An asparagine at the end of a helix, just before a short loop, marks this binding site on a heavy metal-associated domain protein from Anaerococcus. The binder is a nanobody. Nothing here was measured: all structures and outcomes are computed predictions.

Target sequence: MKKKFKIEGLLCANCGNKIEEEIKNLAGVNDANVSFLTEKVKLDLADDANVDEILDMCNKIADKIEPGSKIISK

Starting nanobody: QLQLVESGGGLVQAGGSLRLSCTASGSAKSMGWFRQGPGKEREFVAYILFSIDLIYYADSVKGRFTISRDNAKNTLYLQMNSLKSEDTAVYYCAAKDEKYPNKDVWGKGTRVTVSS

The two are predicted to dock like this:
């Protein structure tokens, strides 16, 4: 299943690329795209993935790589 | 192909402790524990993302469960303390294979039963 979100607080394209790579390393994530220029996150998730759990983990990744960045669920 | 073998499940009284083990046959990008209780969907318990040393716990287990690994034994542990009846579930080890990154790998599970 595919999900789209906004990301705030991303300060450079390289940080966006690092966040994208680490999100791809999560179980339940088939693919991910994090765009600095468009400020969007696109996720391709396994059909049985819990979206809220995945999003929470994505935000911990984002904060570790780019402190102050946040993926907005709403 | 990466394989995961869990062990350490069993019957324990409420308030007790168990340690689960998951031995991997190769390298993983991430590993973690999920569980499925009776009549429930499978849920996250604890997870490690190795490249950035990020550890994540479900809110229901924070402060009671600790995830760790022994690199020499290629083994992931879940130390479960202060167990409650709500922790009764089949616990699964899962990993993202380093060699085949678009493939999630799951163990067969180990049953944990917490009696009152």
């Amino acid at each position: 299943m595919k999900k789209k979100f906004k990301i705030e607080g991303l300060l450079c394209a390289n940080c966006g690329n690092k966040i994208e790579e680490e999100i791809k390393n999560l179980a339940g994530v088939n693919d991910a795209n994090v765009s600095f220029l468009t400020e969007k996150v696109k996720l391709d998730l396994a059909d049985d993935a819990n979206v809220d759990e995945i999003l929470d983990m994505c935000n911990k990744i984002a904060d570790k790589i780019e402190p102050g960045s946040k993926i907005i669920s709403k | 192909q990466l394989q995961l073998v869990e062990s350490g499940g069993g019957l324990v009284q409420a308030g007790g402790s168990l340690r689960l083990s998951c031995t991997a046959s190769g390298s993983a990008k991430s590993m973690g524990w999920f569980r499925q209780g009776p009549g429930k969907e499978r849920e996250f318990v604890a997870y490690i993302l190795f490249s950035i040393d990020l550890i994540y716990y479900a809110d229901s287990v924070k402060g009671r469960f600790t995830i760790s690994r022994d690199n020499a034994k290629n083994t992931l542990y879940l130390q479960m303390n202060s167990l409650k009846s709500e922790d009764t579930a089949v616990y699964y080890c899962a990993a993202k294979d380093e060699k085949y990154p678009n493939k999630d790998v799951w163990g067969k599970g180990t049953r944990v039963t917490v009696s009152s």

Numbering is sequential along each chain, not an antibody scheme, and residues are the binder's unless marked as the target's. That asparagine, target N25, meets K29, S30, L49 and K96. Y47 and D104 lie against the adjoining loop, while I52, L54 and Y56 reach a second helix. Each trial edits the template, the best design so far, initially the starting nanobody.

## Trial 1

S30E+Y47L+N102Q is predicted to be very damaging, leaving no reliable binding arrangement. Y47 covers target L26, A27 and M57 and hydrogen-bonds to the loop backbone. Leucine lacks both its ring and its hydroxyl, a plausible cause, though the other edits may contribute.

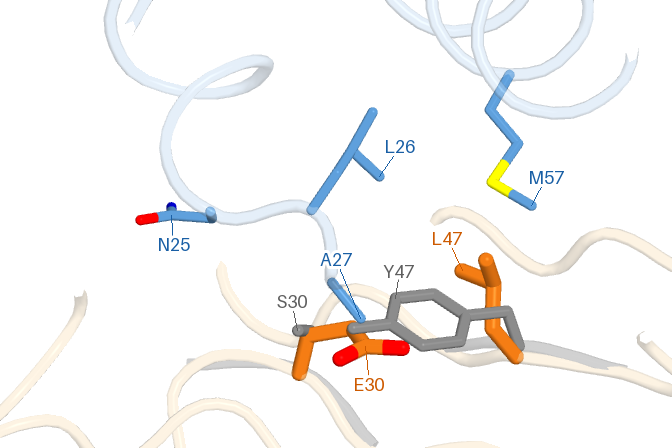
Y47L and S30E near target N25, L26, A27 and M57, with old side chains gray, new ones orange and target residues blue. Dashes in these pictures mark polar contacts in a single prediction; the text follows the consensus of the predictions, so the two can differ.

## Trial 2

With L49N+D104Q, the modelled interface deteriorates sharply, and the binder's placement becomes uncertain. L49 rests against target E22, N25 and I61, where polar asparagine may pack poorly. Replacing D104 also risks its hydrogen bond to the target G28 backbone.

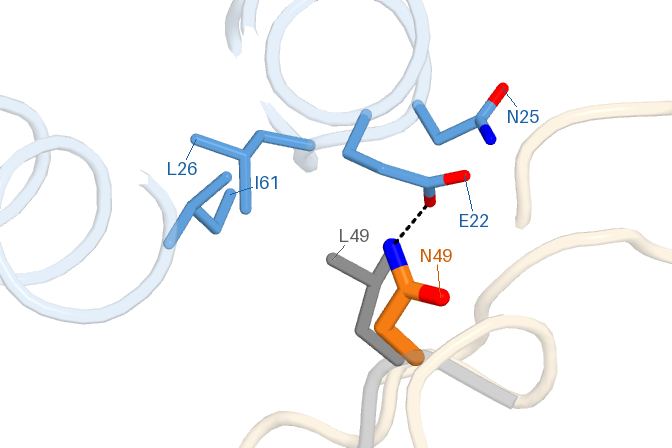
L49N beside target E22, N25, L26 and I61.

## Trial 3

S30Q makes the modelled interaction weaker. Glutamine keeps serine's hydrogen bond to the target N25 backbone and adds packing there, but I52 loses its packing against target K64. A larger residue at 30 may nudge the binder out of position.

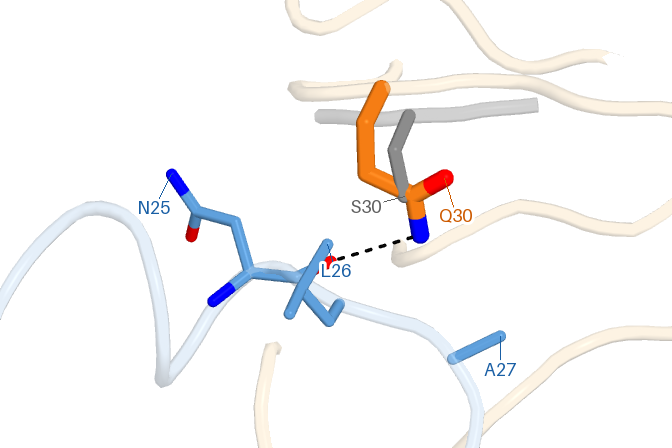
S30Q beside target N25, L26 and A27.

## Trial 4

S30T+N102S is predicted to be harmful. Threonine also keeps the backbone bond and presses against target N25, yet L49 loses that residue and I52 loses target K64. Position 102 only grazes the target either way, so bulk at 30 is the likelier cause.

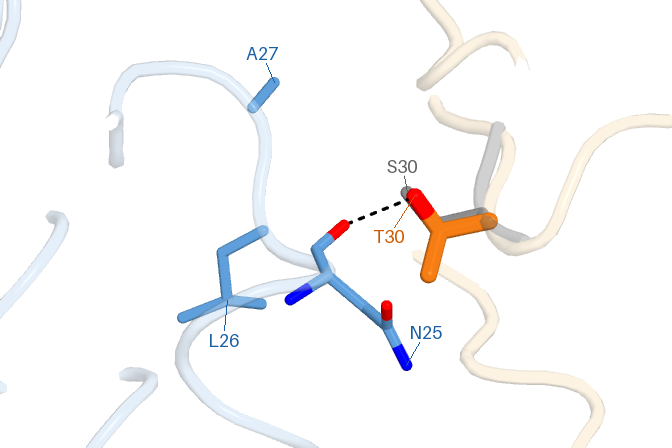
S30T near target N25, L26 and A27.

## Trial 5

D104H is predicted to destabilize the complex. Histidine still lies against target A27, but the hydrogen bond to the target G28 backbone disappears. Aspartate's carboxylate is probably the better acceptor for a backbone NH here.

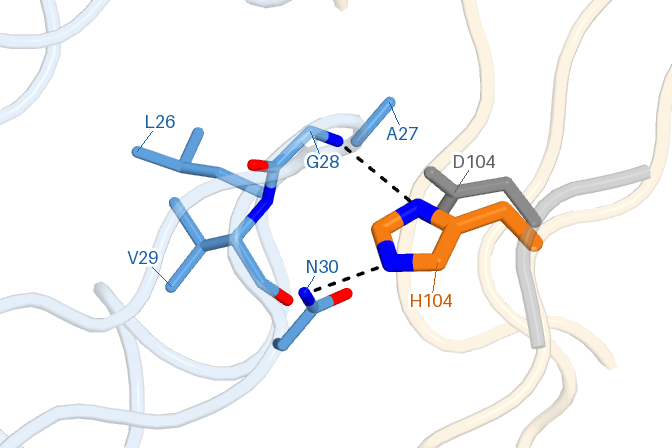
D104H along target residues L26 to N30.

## Trial 6

L54S+Y56R+D104F is predicted to be severely harmful, and no credible complex emerges. The edits remove leucine's packing on target K60, I61 and K64, tyrosine's hydrogen bond to target D56, and aspartate's bond to the loop. Their separate costs cannot be told apart.

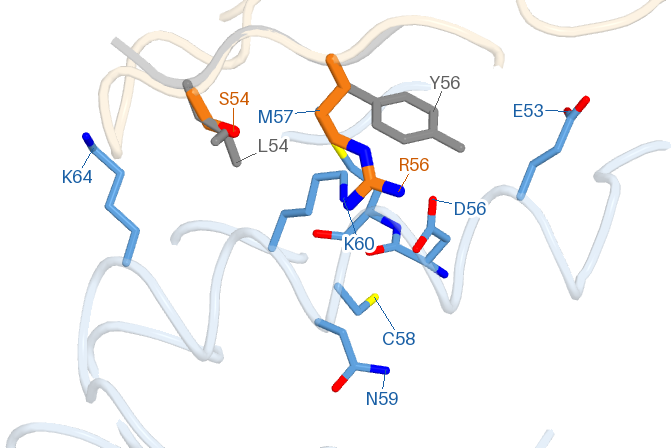
Y56R and L54S, laid onto the template's pose, near target D56, M57, K60 and K64.

## Trial 7

The modelled interaction gets weaker with K29L+L54E. Position 29 still touches target N25. E54 gains a salt bridge to target K64 but gives up target K60 and I61, and I52 loses contacts too. An exposed charge pair may not repay the lost hydrophobic packing.

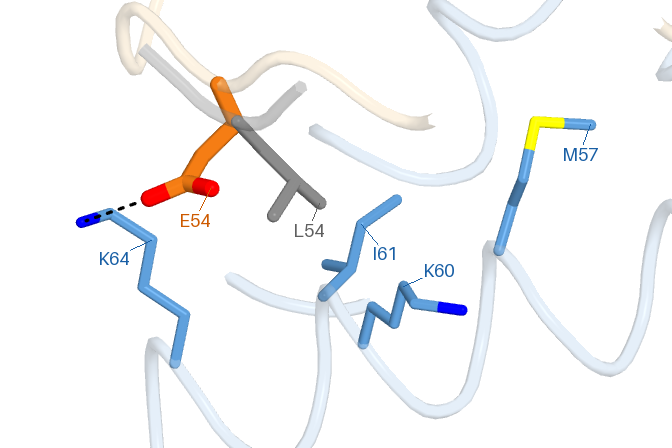
L54E facing target K60, I61 and K64.

## Trial 8

S30D+S51D is predicted to be damaging. The serines' hydrogen bonds, to the target N25 backbone and target E22 respectively, are lost. Both aspartates sit near that glutamate, which suggests repulsion between negative charges.

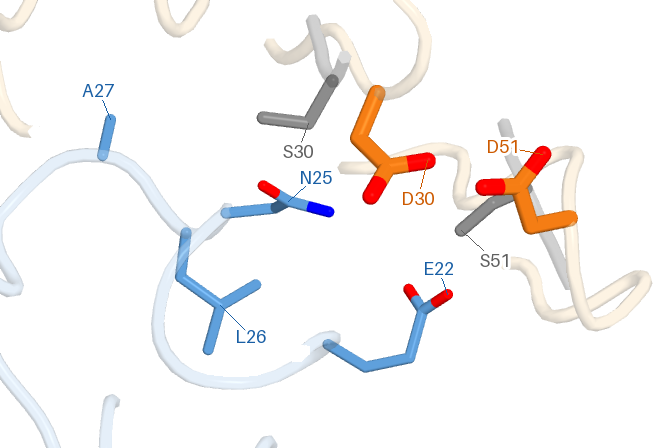
S30D and S51D near target E22 and N25.

## Trial 9

K96R is predicted to stabilize the complex and enters the template. Lysine hydrogen-bonds to the backbone of target V29, while arginine also reaches those of target K24 and L26. Its broad guanidinium group seems suited to these carbonyls. N102 gains a bond to the target N30 backbone as well.

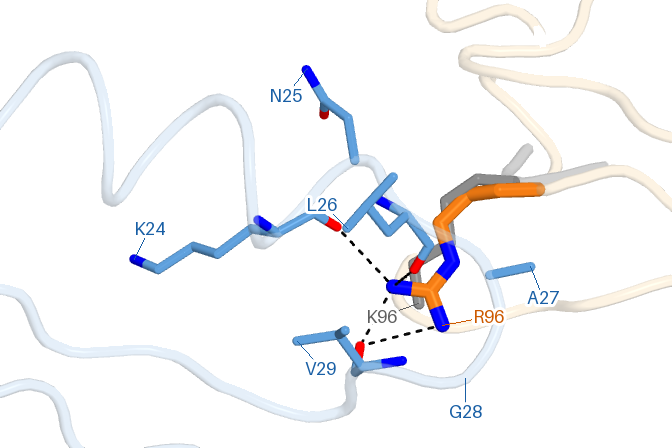
K96R along target residues K24 to V29.

## Trial 10

K29T+S51A+R96K is predicted to be harmless but no advance, so the template stays. Arginine's extra bonds go, as does serine's bond to target E22. In apparent compensation, T29 hydrogen-bonds to target N25, Y47 bonds to that residue's backbone, and F34 meets target A27.

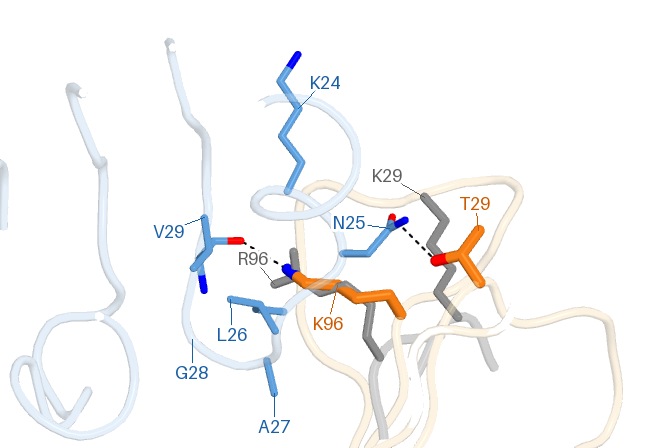
R96K and K29T near target residues K24 to V29.

## Trial 11

With K29T+S30G+R96K, the modelled interface improves, and all three edits are carried forward. Arginine's extra bonds go again, and glycine gives up the bond to the target N25 backbone. However, the T29, Y47 and F34 contacts of trial 10 reappear, and L49 reaches target L26. Having no side chain at 30 may let the surfaces settle closer.

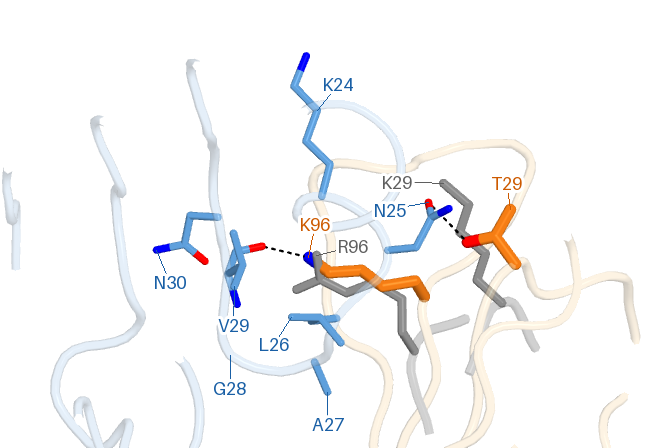
R96K and K29T beside target residues K24 to N30.

## Trial 12

S51A+D53E is predicted to be advantageous, and this variant becomes the template. Alanine drops the hydrogen bond to target E22, and binder position 53 only skims target K64 before and after. The contacts do not explain the gain.

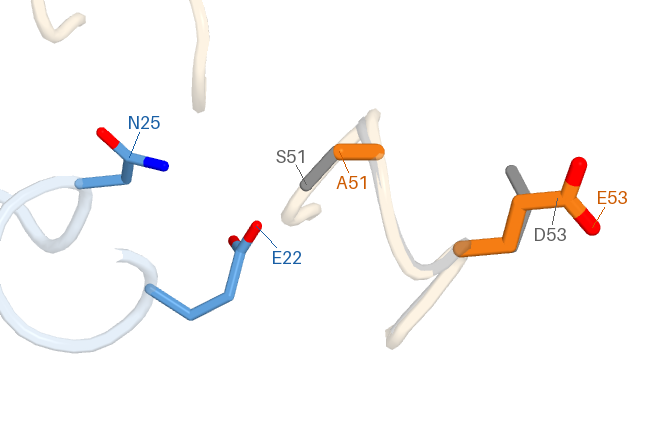
S51A and D53E, with target E22 and N25.

## Trial 13

L49I+K96R is predicted to destabilize the complex greatly, with no dependable placement. L49 fits against target N25, L26 and I61, and isoleucine, which branches nearer the backbone, may not. Arginine was favorable earlier, but its surroundings have since changed, so either edit could be responsible.

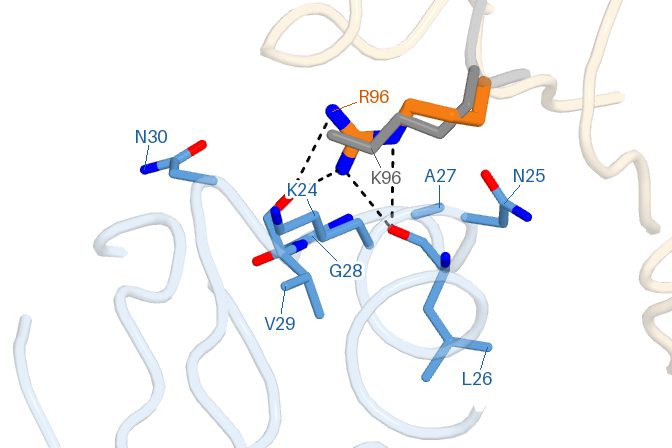
K96R near target residues K24 to N30.

## Trial 14

The modelled interface deteriorates drastically with A51S+E53D+K96R, leaving the binding geometry unresolved. A51 and the binder's E53 make little contact, and reverting them recreates the trial 11 design apart from R96. This points to arginine, which may no longer fit lysine's place on the target loop once T29 and G30 are present.

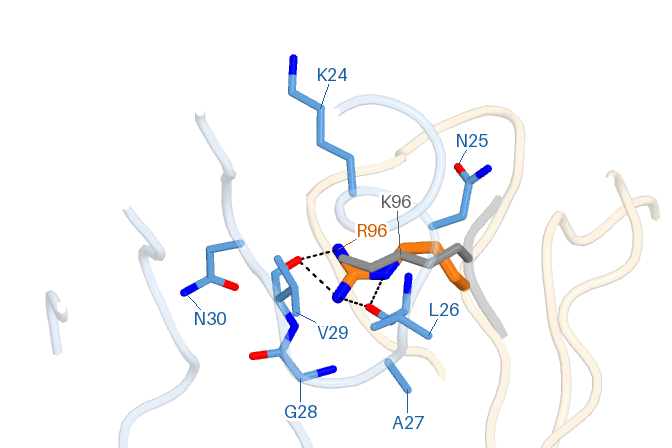
K96R beside target N25, L26 and V29.

## Trial 15

L49R+I52E+L54W is predicted to be highly damaging, and the binder finds no convincing position. Arginine brings charge toward target I61, glutamate replaces an isoleucine lying against the acidic target E22, and tryptophan may crowd the helix around target K60. Any of these could contribute.

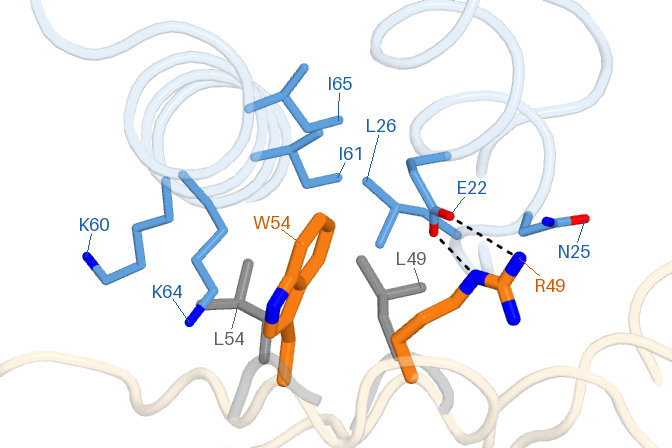
L49R and L54W near target E22, L26, K60, I61 and K64.

## Trial 16

T29K is predicted to be tolerated, with no real change, and the template keeps threonine. Lysine still rests on target N25 without the hydrogen bond, and L54 loses contact with target K64. That bond therefore seems dispensable, hinting that G30 matters more to the gain in trial 11.

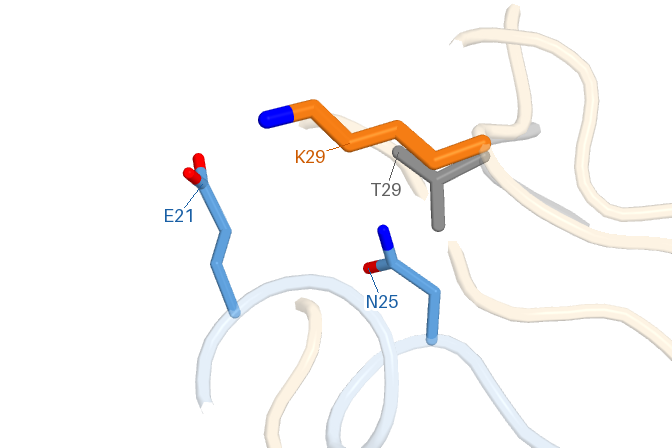
T29K beside target E21 and N25.

## Trial 17

With T29H+L49Y+I52M, the modelled interaction gets much weaker, and no trustworthy arrangement remains. Tyrosine may be too large for leucine's space beside target L26 and I61. The edits also replace T29 at target N25 and I52 at target E22, so the cause is not isolated.

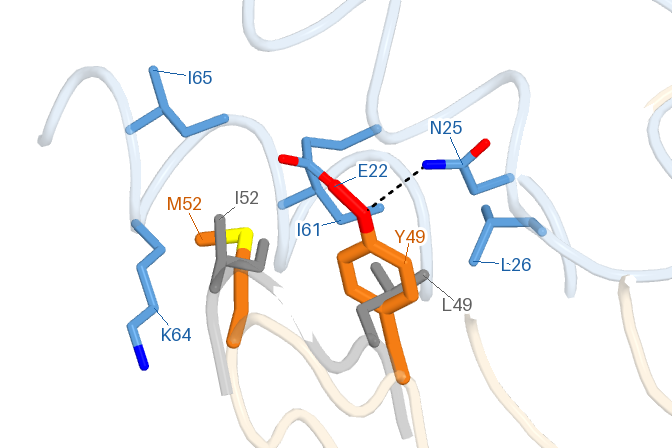
L49Y and I52M near target E22, N25, L26, I61 and K64.

## Trial 18

L49K is predicted to be very harmful, enough alone to leave the binder without a clear placement. Leucine's neighbors include the nonpolar target L26 and I61, and burying a charged amine among them is probably costly.

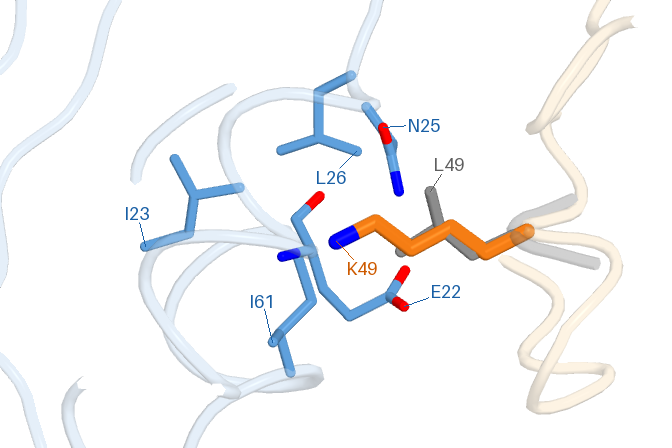
L49K, laid onto the template's pose, near target E22, N25, L26 and I61.

## The resulting design

The best design comes from trial 12 and differs from the start by K29T+S30G+S51A+D53E. Its modelled interaction is far stronger than the starting nanobody's, and its interface is predicted with confidence.

Final sequence: QLQLVESGGGLVQAGGSLRLSCTASGSATGMGWFRQGPGKEREFVAYILFAIELIYYADSVKGRFTISRDNAKNTLYLQMNSLKSEDTAVYYCAAKDEKYPNKDVWGKGTRVTVSS

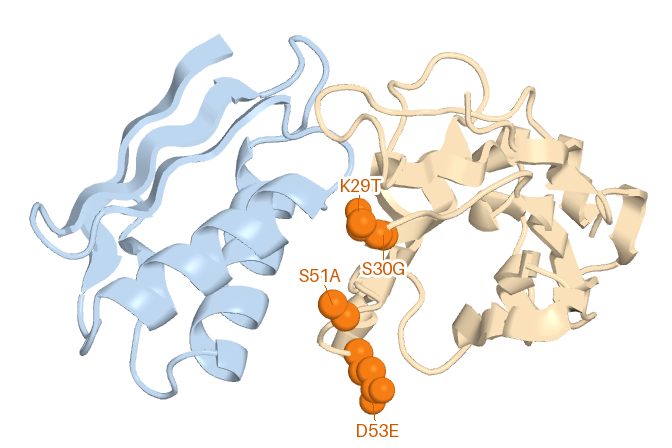
The whole final complex, with the target pale blue, the binder pale orange and side chains that differ from the start as orange spheres.

## What this target wants

The predictions favor a nonpolar center, with Y47, L49 and L54 covering target L26, A27 and I61. Leucine at 49 has the most direct support, whereas Y47, I52, L54 and Y56 are tested only alongside other edits. Around this center, they favor hydrogen bonds to the target loop's backbone from K96 and D104. Y56 bonds to target D56, while the untested F44 and R42 add helix packing and a salt bridge to target D48, respectively.

Near target N25 and E22, the predictions favor small residues, with glycine at 30 and alanine at 51 in the best combination, and they accept threonine or lysine at 29. They disfavor bulk at 30, acidic groups beside target E22, charge in place of the central leucines, and histidine at 104. Arginine at 96 is predicted to help the starting design, but alongside T29 and G30 the predictions favor lysine.